# Shaping a minibinder for GatCAB subunit A

How can a small protein cover greasy side chains while also satisfying the polar groups among them? This largely helical site on subunit A of the Pseudomonas Asp-tRNA(Asn)/Glu-tRNA(Gln) amidotransferase GatCAB mixes isoleucines, leucines and a tryptophan with charged and hydrogen-bonding residues, which are costly to bury without a partner.

The target sequence, possibly a single domain of the subunit: MELTKDAARSLRDGGIDAIAALDVALSKVLKELDQAQHAEFKNAIGRAITAVINETITPAIKAYPVLEPDQATWGEVVGRQAAKRATFG

The starting 71-residue minibinder: SKEEVLEILKRRAEEADPEEKEKIEKIISIVEKMPDGHEEVFKQIEILLALGLPGTYDLIEDLVKEAAENQ

Modelled complex:
Amino acid sequence: MELTKDAARSLRDGGIDAIAALDVALSKVLKELDQAQHAEFKNAIGRAITAVINETITPAIKAYPVLEPDQATWGEVVGRQAAKRATFG
Amino acid sequence: SKEEVLEILKRRAEEADPEEKEKIEKIISIVEKMPDGHEEVFKQIEILLALGLPGTYDLIEDLVKEAAENQ
Repeated sequence: MELTKDAARSLRDGGIDAIAALDVALSKVLKELDQAQHAEFKNAIGRAITAVINETITPAIKAYPVLEPDQATWGEVVGRQAAKRATFG
Repeated sequence: SKEEVLEILKRRAEEADPEEKEKIEKIISIVEKMPDGHEEVFKQIEILLALGLPGTYDLIEDLVKEAAENQ
């Protein structure tokens, strides 16, 4: 089934939100754990983040390359999603 | 692209502390040896660098090592 541009943007933005949530969760977990435990959870969350990239952001950008911002614009996209989450989350 | 990834990594290594710089330079070494045809991997690296996550360089190192082994 072909992906529309609007669906691809939603997929990319959803992937960004998921990664942000995983990053926040990791930060909170590490505050509660000894340094010796940090690597295990960093690696586990890292694998989850890589999977989200591969299954959401990357397919969306492959289907519609215009959705891939440059490095500076990435910060704006990530910040916009963070602002949305703060309003409703 | 490979060239864009290397440029970003080299710039990051110049600004990094010694431990982070060592990780980045290890990644650069692997990427420089990778043949053409890994554009999807290089795109994933660009995204990871832009996201600014904790442990980004550990993730990237694992990614490039796996890609280099599967060529």

All structures and outcomes here are computed predictions, with no binding measurements behind them. Mutations are always in the binder, and each mutant is made from and compared with the running best, initially the starting design.

## 1. E46K + L49T + L53F

Is there any binding benefit from E46K + L49T + L53F?

Result: Neither benefit nor harm is predicted. In helix 3, K46 turns a like-charge pairing with target E68 into a salt bridge, and T49 hydrogen-bonds to target Q71, which leucine only grazes. In the following loop, F53 keeps target I19 and D23 and adds I49. These attractive contacts do not explain the tie, and the starting design stays.

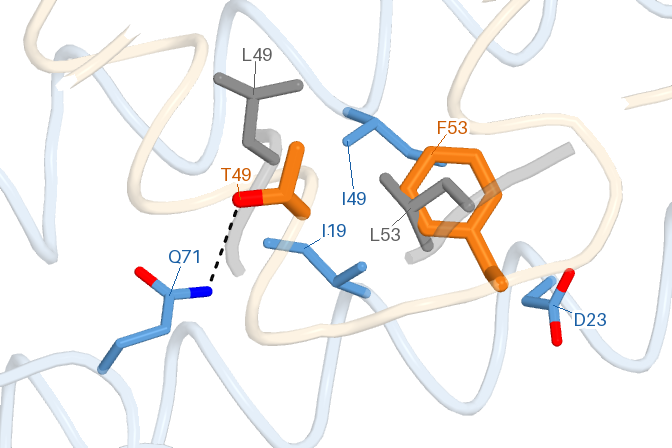
L53F and L49T beside target I19, D23, I49 and Q71, with old side chains gray, new ones orange and target residues blue. Only one of the repeated predictions is pictured each time, with dashes for its possible hydrogen bonds; only those that persist from model to model count as bonds in the text.

## 2. E40F + I47V + L51F

Is E40F + I47V + L51F predicted to improve on the running best?

Result: No, it is a predicted step backward. Beforehand, binder I47 rests on target I53 and binder L51 on target I19, while E40 has no consistent partner. The mutant cannot be placed reliably on the target, so the cause is unclear.

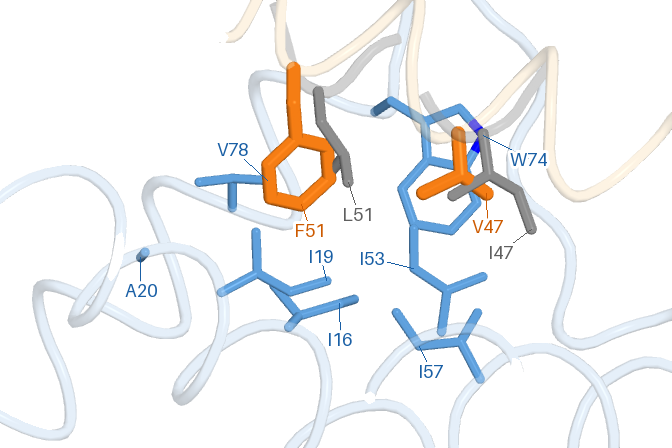
L51F and I47V near target I16, I19, I53 and W74.

## 3. R12S + E40T + I47M

Would one expect R12S + E40T + I47M to bind less well than the running best?

Result: Yes, weaker binding is expected. The bound arrangement is again uncertain. Of the original residues, R12 in helix 1 merely brushes target Q71 and E40 lacks a steady contact, so disturbing the fit of I47 against target I53 is a plausible but unproven cause.

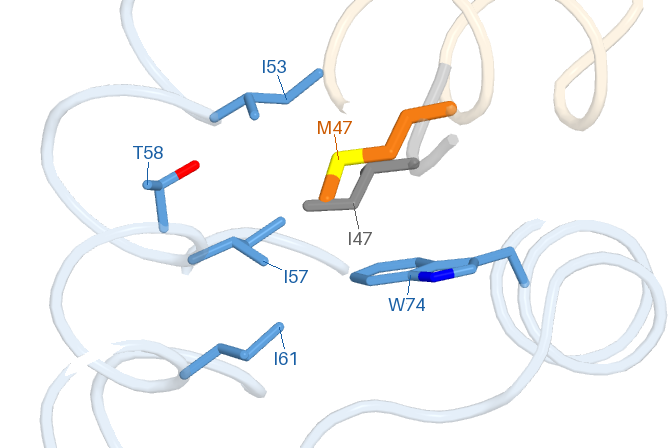
I47M near target I53, I57 and W74.

## 4. P54E + G55N + E61Y

Which binds more strongly, P54E + G55N + E61Y or the running best?

Result: The mutant is predicted to be far stronger. The old proline and glycine in the loop hardly engage the target. Now E54 and N55 both hydrogen-bond through their backbones to target D23, and both bond to target S27. N55 makes further bonds to the side chain and backbone of target D23 and lies against target L26. Replacing proline frees a backbone NH, which probably helps the loop cradle the aspartate.

Y61 in helix 4 finds no lasting partner, but binder I47, L51 and D58 gain packing with target I57, I16 and K42, respectively. All three mutations carry forward.

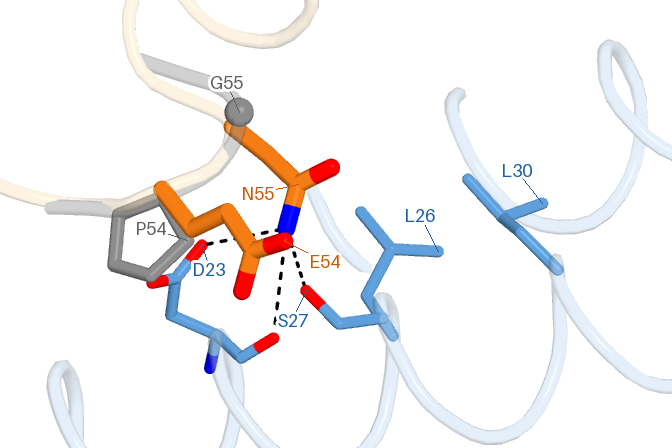
G55N and P54E near target D23, L26, S27 and L30, with the old binder laid onto the new pose.

## 5. I8W + L53P + D62I

Suppose I8W + L53P + D62I is introduced. What happens to binding?

Result: It is predicted to weaken. W8 in helix 1 and I62 in helix 4 firm up glancing contacts, the first with target Q71 and the second with target K42 and N43. However, P53 keeps only target D23 and loses I19. Proline may also distort the neighboring hydrogen-bonded stretch of loop.

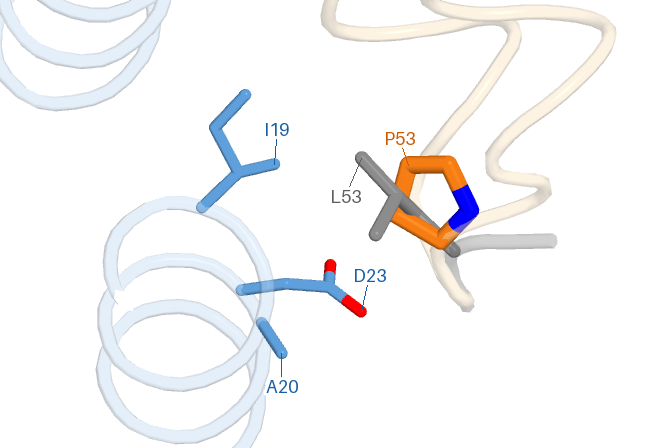
L53P near target I19, A20 and D23.

## 6. Q44L + L48K + D58T

Does Q44L + L48K + D58T bring any binding benefit?

Result: None; it is a predicted liability. In helix 3, L44 trades a hydrogen bond with target N54 for packing against target T50 and I53. K48 bonds to target T50 but brings a charge beside the nonpolar I53. In helix 4, T58 still touches target K42 without the salt bridge. Any of these could contribute.

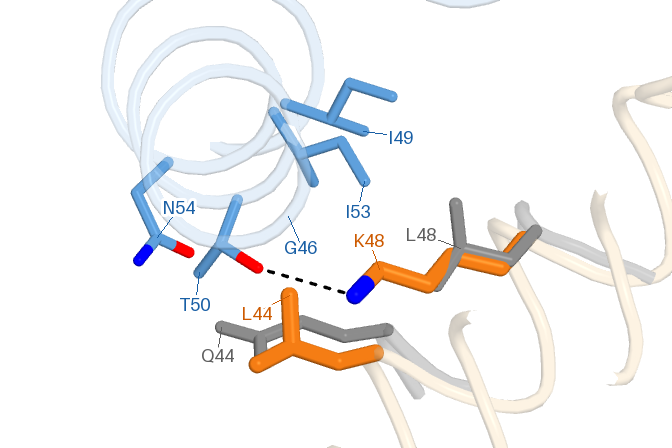
Q44L and L48K near target I49, T50, I53 and N54.

## 7. L48F + L51V + D58T

Is L48F + L51V + D58T a predicted improvement on the running best?

Result: No, it is modelled as a large step backward. Binder position 48 shifts from target I53 to I49, the shorter V51 holds target I19 but loses I16, and T58 again gives up the salt bridge. Binder L59 also leaves target I49. Poorer hydrophobic fit probably compounds the lost charge pair.

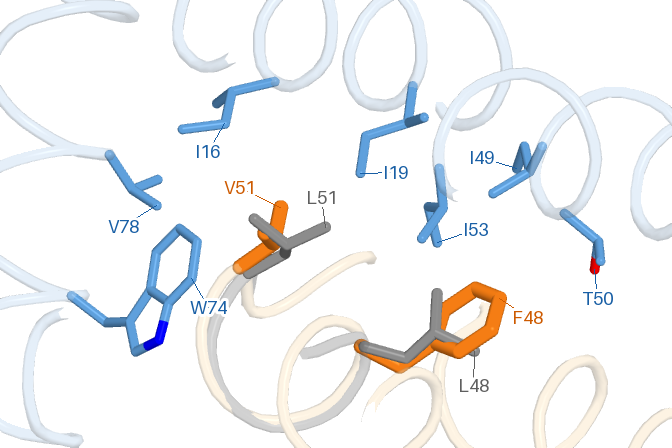
L51V and L48F near target I16, I19, I49 and I53.

## 8. R12D + L51F + N55S

Should one anticipate weaker binding from R12D + L51F + N55S?

Result: Yes, much weaker binding is predicted. F51 retains target I16 and I19 and adds V78, while D12 loses only a faint touch on target Q71. S55, however, reduces the asparagine's network with target D23, L26 and S27 to hydrogen bonding with D23 alone, making it the likeliest cause.

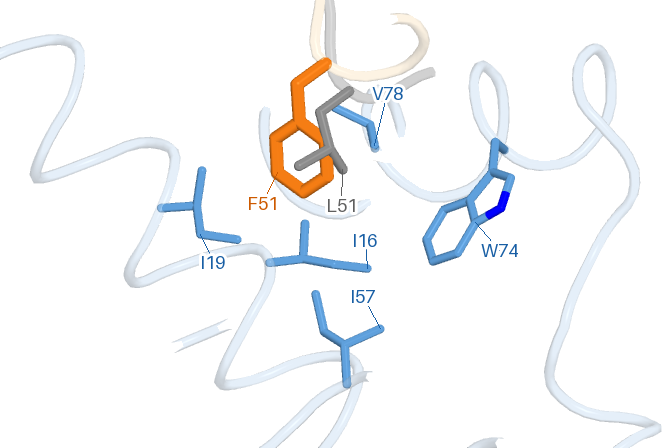
L51F near target I16, I19, W74 and V78.

## 9. A50D + D58E + L59V

How does A50D + D58E + L59V rank against the running best?

Result: The running best is predicted to bind more strongly. D50 in helix 3 sets a carboxylate against target W74, probably a poor match for the ring. E58 keeps its charge yet loses the salt bridge to target K42, suggesting that length matters too. V59 holds target I49 and adds G46, without rescuing the mutant.

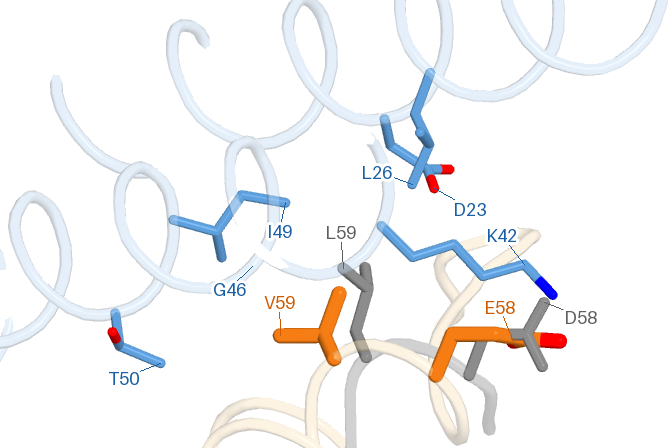
L59V and D58E near target K42, G46 and I49.

## 10. K43H + L53H + D62A

What would happen to binding with K43H + L53H + D62A?

Result: The prediction is that it weakens. H43 in helix 3 replaces the salt bridge to target E68 with a hydrogen bond. H53 stays on target D23 but exchanges I19 for A20, and A62 remains marginal. The lost charge pair and the reduced nonpolar cover are both plausible costs.

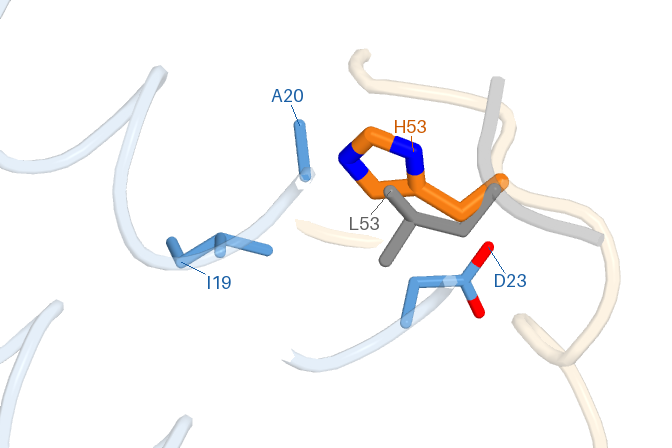
L53H near target I19, A20 and D23.

## 11. Q44N + L59I + D62A

Any binding benefit from Q44N + L59I + D62A?

Result: Yes, a predicted benefit. The shorter N44 preserves the hydrogen bond to target N54 while settling against target I53. I59 keeps target I49, and A62, like the aspartate, only skims target K42 and N43. Elsewhere, binder I47 gains target W74 and binder L63 gains target T50. The gain may reflect closer packing with the polar bonds intact. All three mutations carry forward.

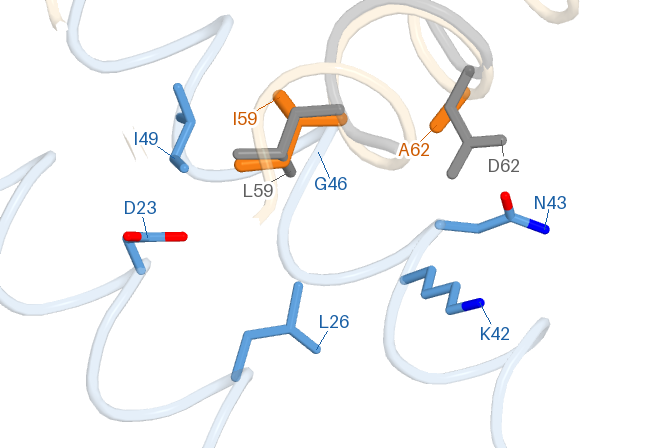
L59I and D62A near target L26, K42, N43 and I49.

## 12. E54Y + N55L + D58W

Do the predictions put E54Y + N55L + D58W ahead of the running best?

Result: No, they put it far behind. Y54 lies against target S27 and L30, and L55 against target L26, K42 and I45. Their backbone bonds to target D23 survive, but the side-chain hydrogen bonds vanish, and W58 cannot form a salt bridge with target K42. Extra packing seems a poor substitute for polar partners here.

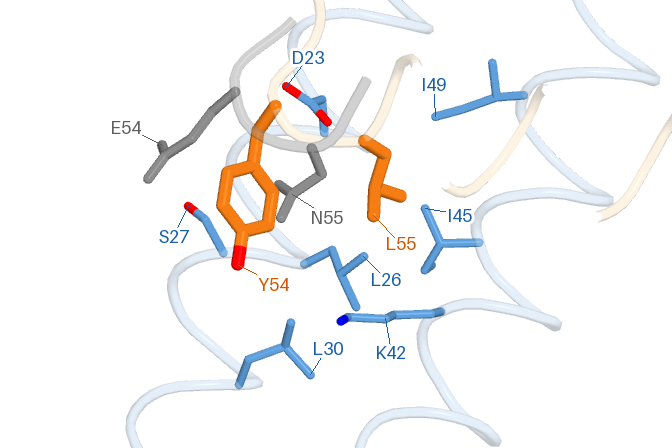
N55L and E54Y near target D23, L26, S27 and L30.

## 13. A50K + L51I + L53Y

Would one expect A50K + L51I + L53Y to bind less well?

Result: Yes, far weaker binding is expected. I51 keeps target W74 and reaches V78 but abandons I16 and I19. K50 puts a charged side chain beside target W74, while Y53 adds target A20 to the leucine's contacts. Withdrawing from the two isoleucines may matter, though no mutation is tested alone.

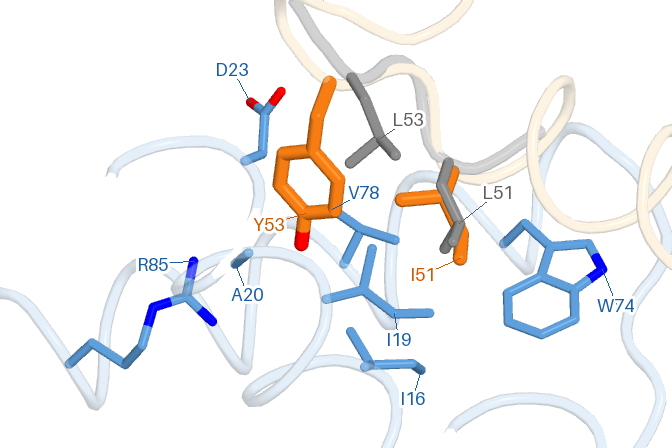
L53Y and L51I near target I16, I19, D23 and W74.

## 14. N44H + L48I + A50Y

Which binds more strongly, N44H + L48I + A50Y or the running best?

Result: Neither; they are predicted to be about equivalent. H44 keeps the bond to target N54 and adds T50, I48 spans target I49 and I53, and Y50 touches target Q71 as well as W74. Preserving the existing contacts may explain the tolerance, but the added ones bring no evident gain. The running best stays.

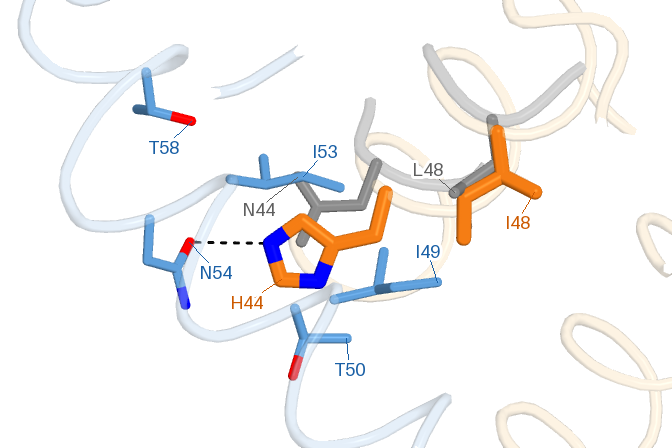
N44H and L48I near target I49, T50, I53 and N54.

## 15. I47W + D58N + I59D

Suppose the binder takes on I47W + D58N + I59D. How does binding respond?

Result: It is predicted to weaken sharply. W47 keeps target I57 and W74 but loses I53, and binder L51 leaves target I16 and I19, perhaps displaced by the bulky ring. N58 loses target K42 altogether. D59 places a negative charge against target I49 and near target D23, probably unfavorable on both counts.

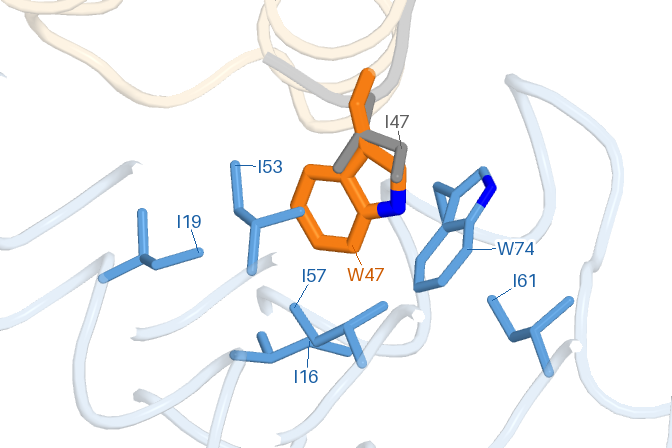
I47W near target I16, I19, I53, I57 and W74.

## 16. L51W + G52N + L63I

Does binding benefit from L51W + G52N + L63I?

Result: Yes, a benefit is predicted. W51 retains target I16, I19 and W74 and extends to I57 and V78, suggesting that its broad ring fills this hydrophobic patch better. N52 has no steady partner, and position 63 in helix 4 moves from target T50 to G46. Binder E66 also gains a salt bridge with target R47, while binder I47 leaves target I53. The credit cannot be divided, and all three mutations are kept.

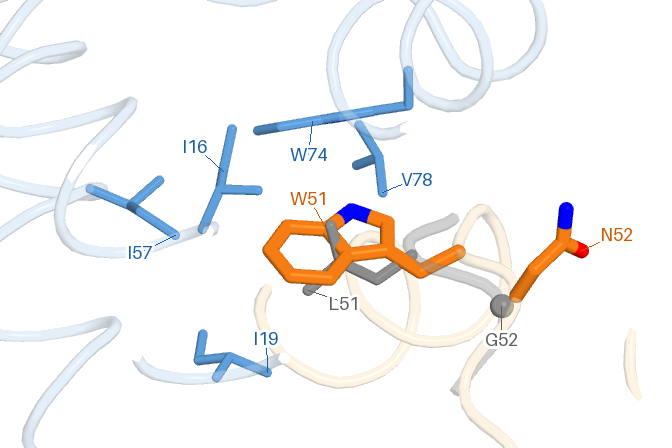
L51W and G52N near target I16, I19, I57, W74 and V78.

## What does this target want from a binder?

The overall best is mutant 16, which carries Q44N + L51W + G52N + P54E + G55N + L59I + E61Y + D62A + L63I. It has a confidently modelled interface and is predicted to bind far better than the start.

Its sequence: SKEEVLEILKRRAEEADPEEKEKIEKIISIVEKMPDGHEEVFKNIEILLAWNLENTYDIIYAIVKEAAENQ

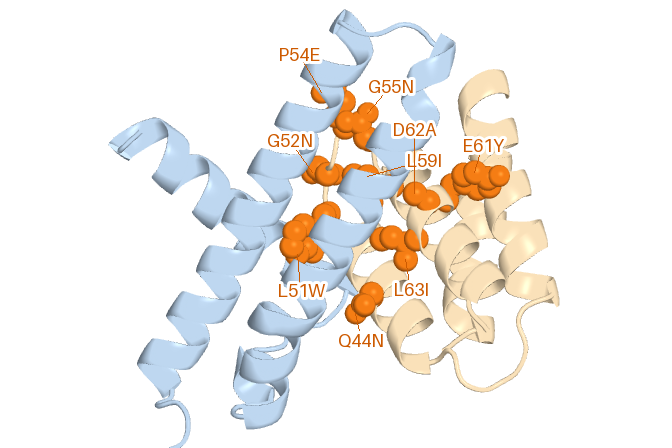
The whole final complex, with the target pale blue, the binder pale orange and side chains that differ from the start as orange spheres.

Because the mutations come in groups, preferences at single positions are inferences. On the polar side, the predictions favor E54 and N55 in the binder's loop, hydrogen-bonded to target D23 and S27. They also favor aspartate at binder position 58, paired with target K42: every replacement tried, even glutamate, loses that salt bridge and belongs to a mutant predicted to be weaker. Binder position 44 suits a polar side chain that bonds to target N54. Salt bridges from binder K43 and E66 to target E68 and R47, respectively, complete the charge pairing.

On the nonpolar side, the predictions favor tryptophan at binder position 51, covering target I16, I19, I57, W74 and V78. Around it, the binder does best with isoleucine at 47 and 59, leucine or isoleucine at 48, a neutral residue at 50, and a nonpolar residue at 53 that reaches target I19.

The predictions argue against stripping the loop's hydrogen bonds, placing charge at binder positions 48, 50 or 59, or using valine or isoleucine at 51. They favor added packing only when the polar partnerships survive alongside it.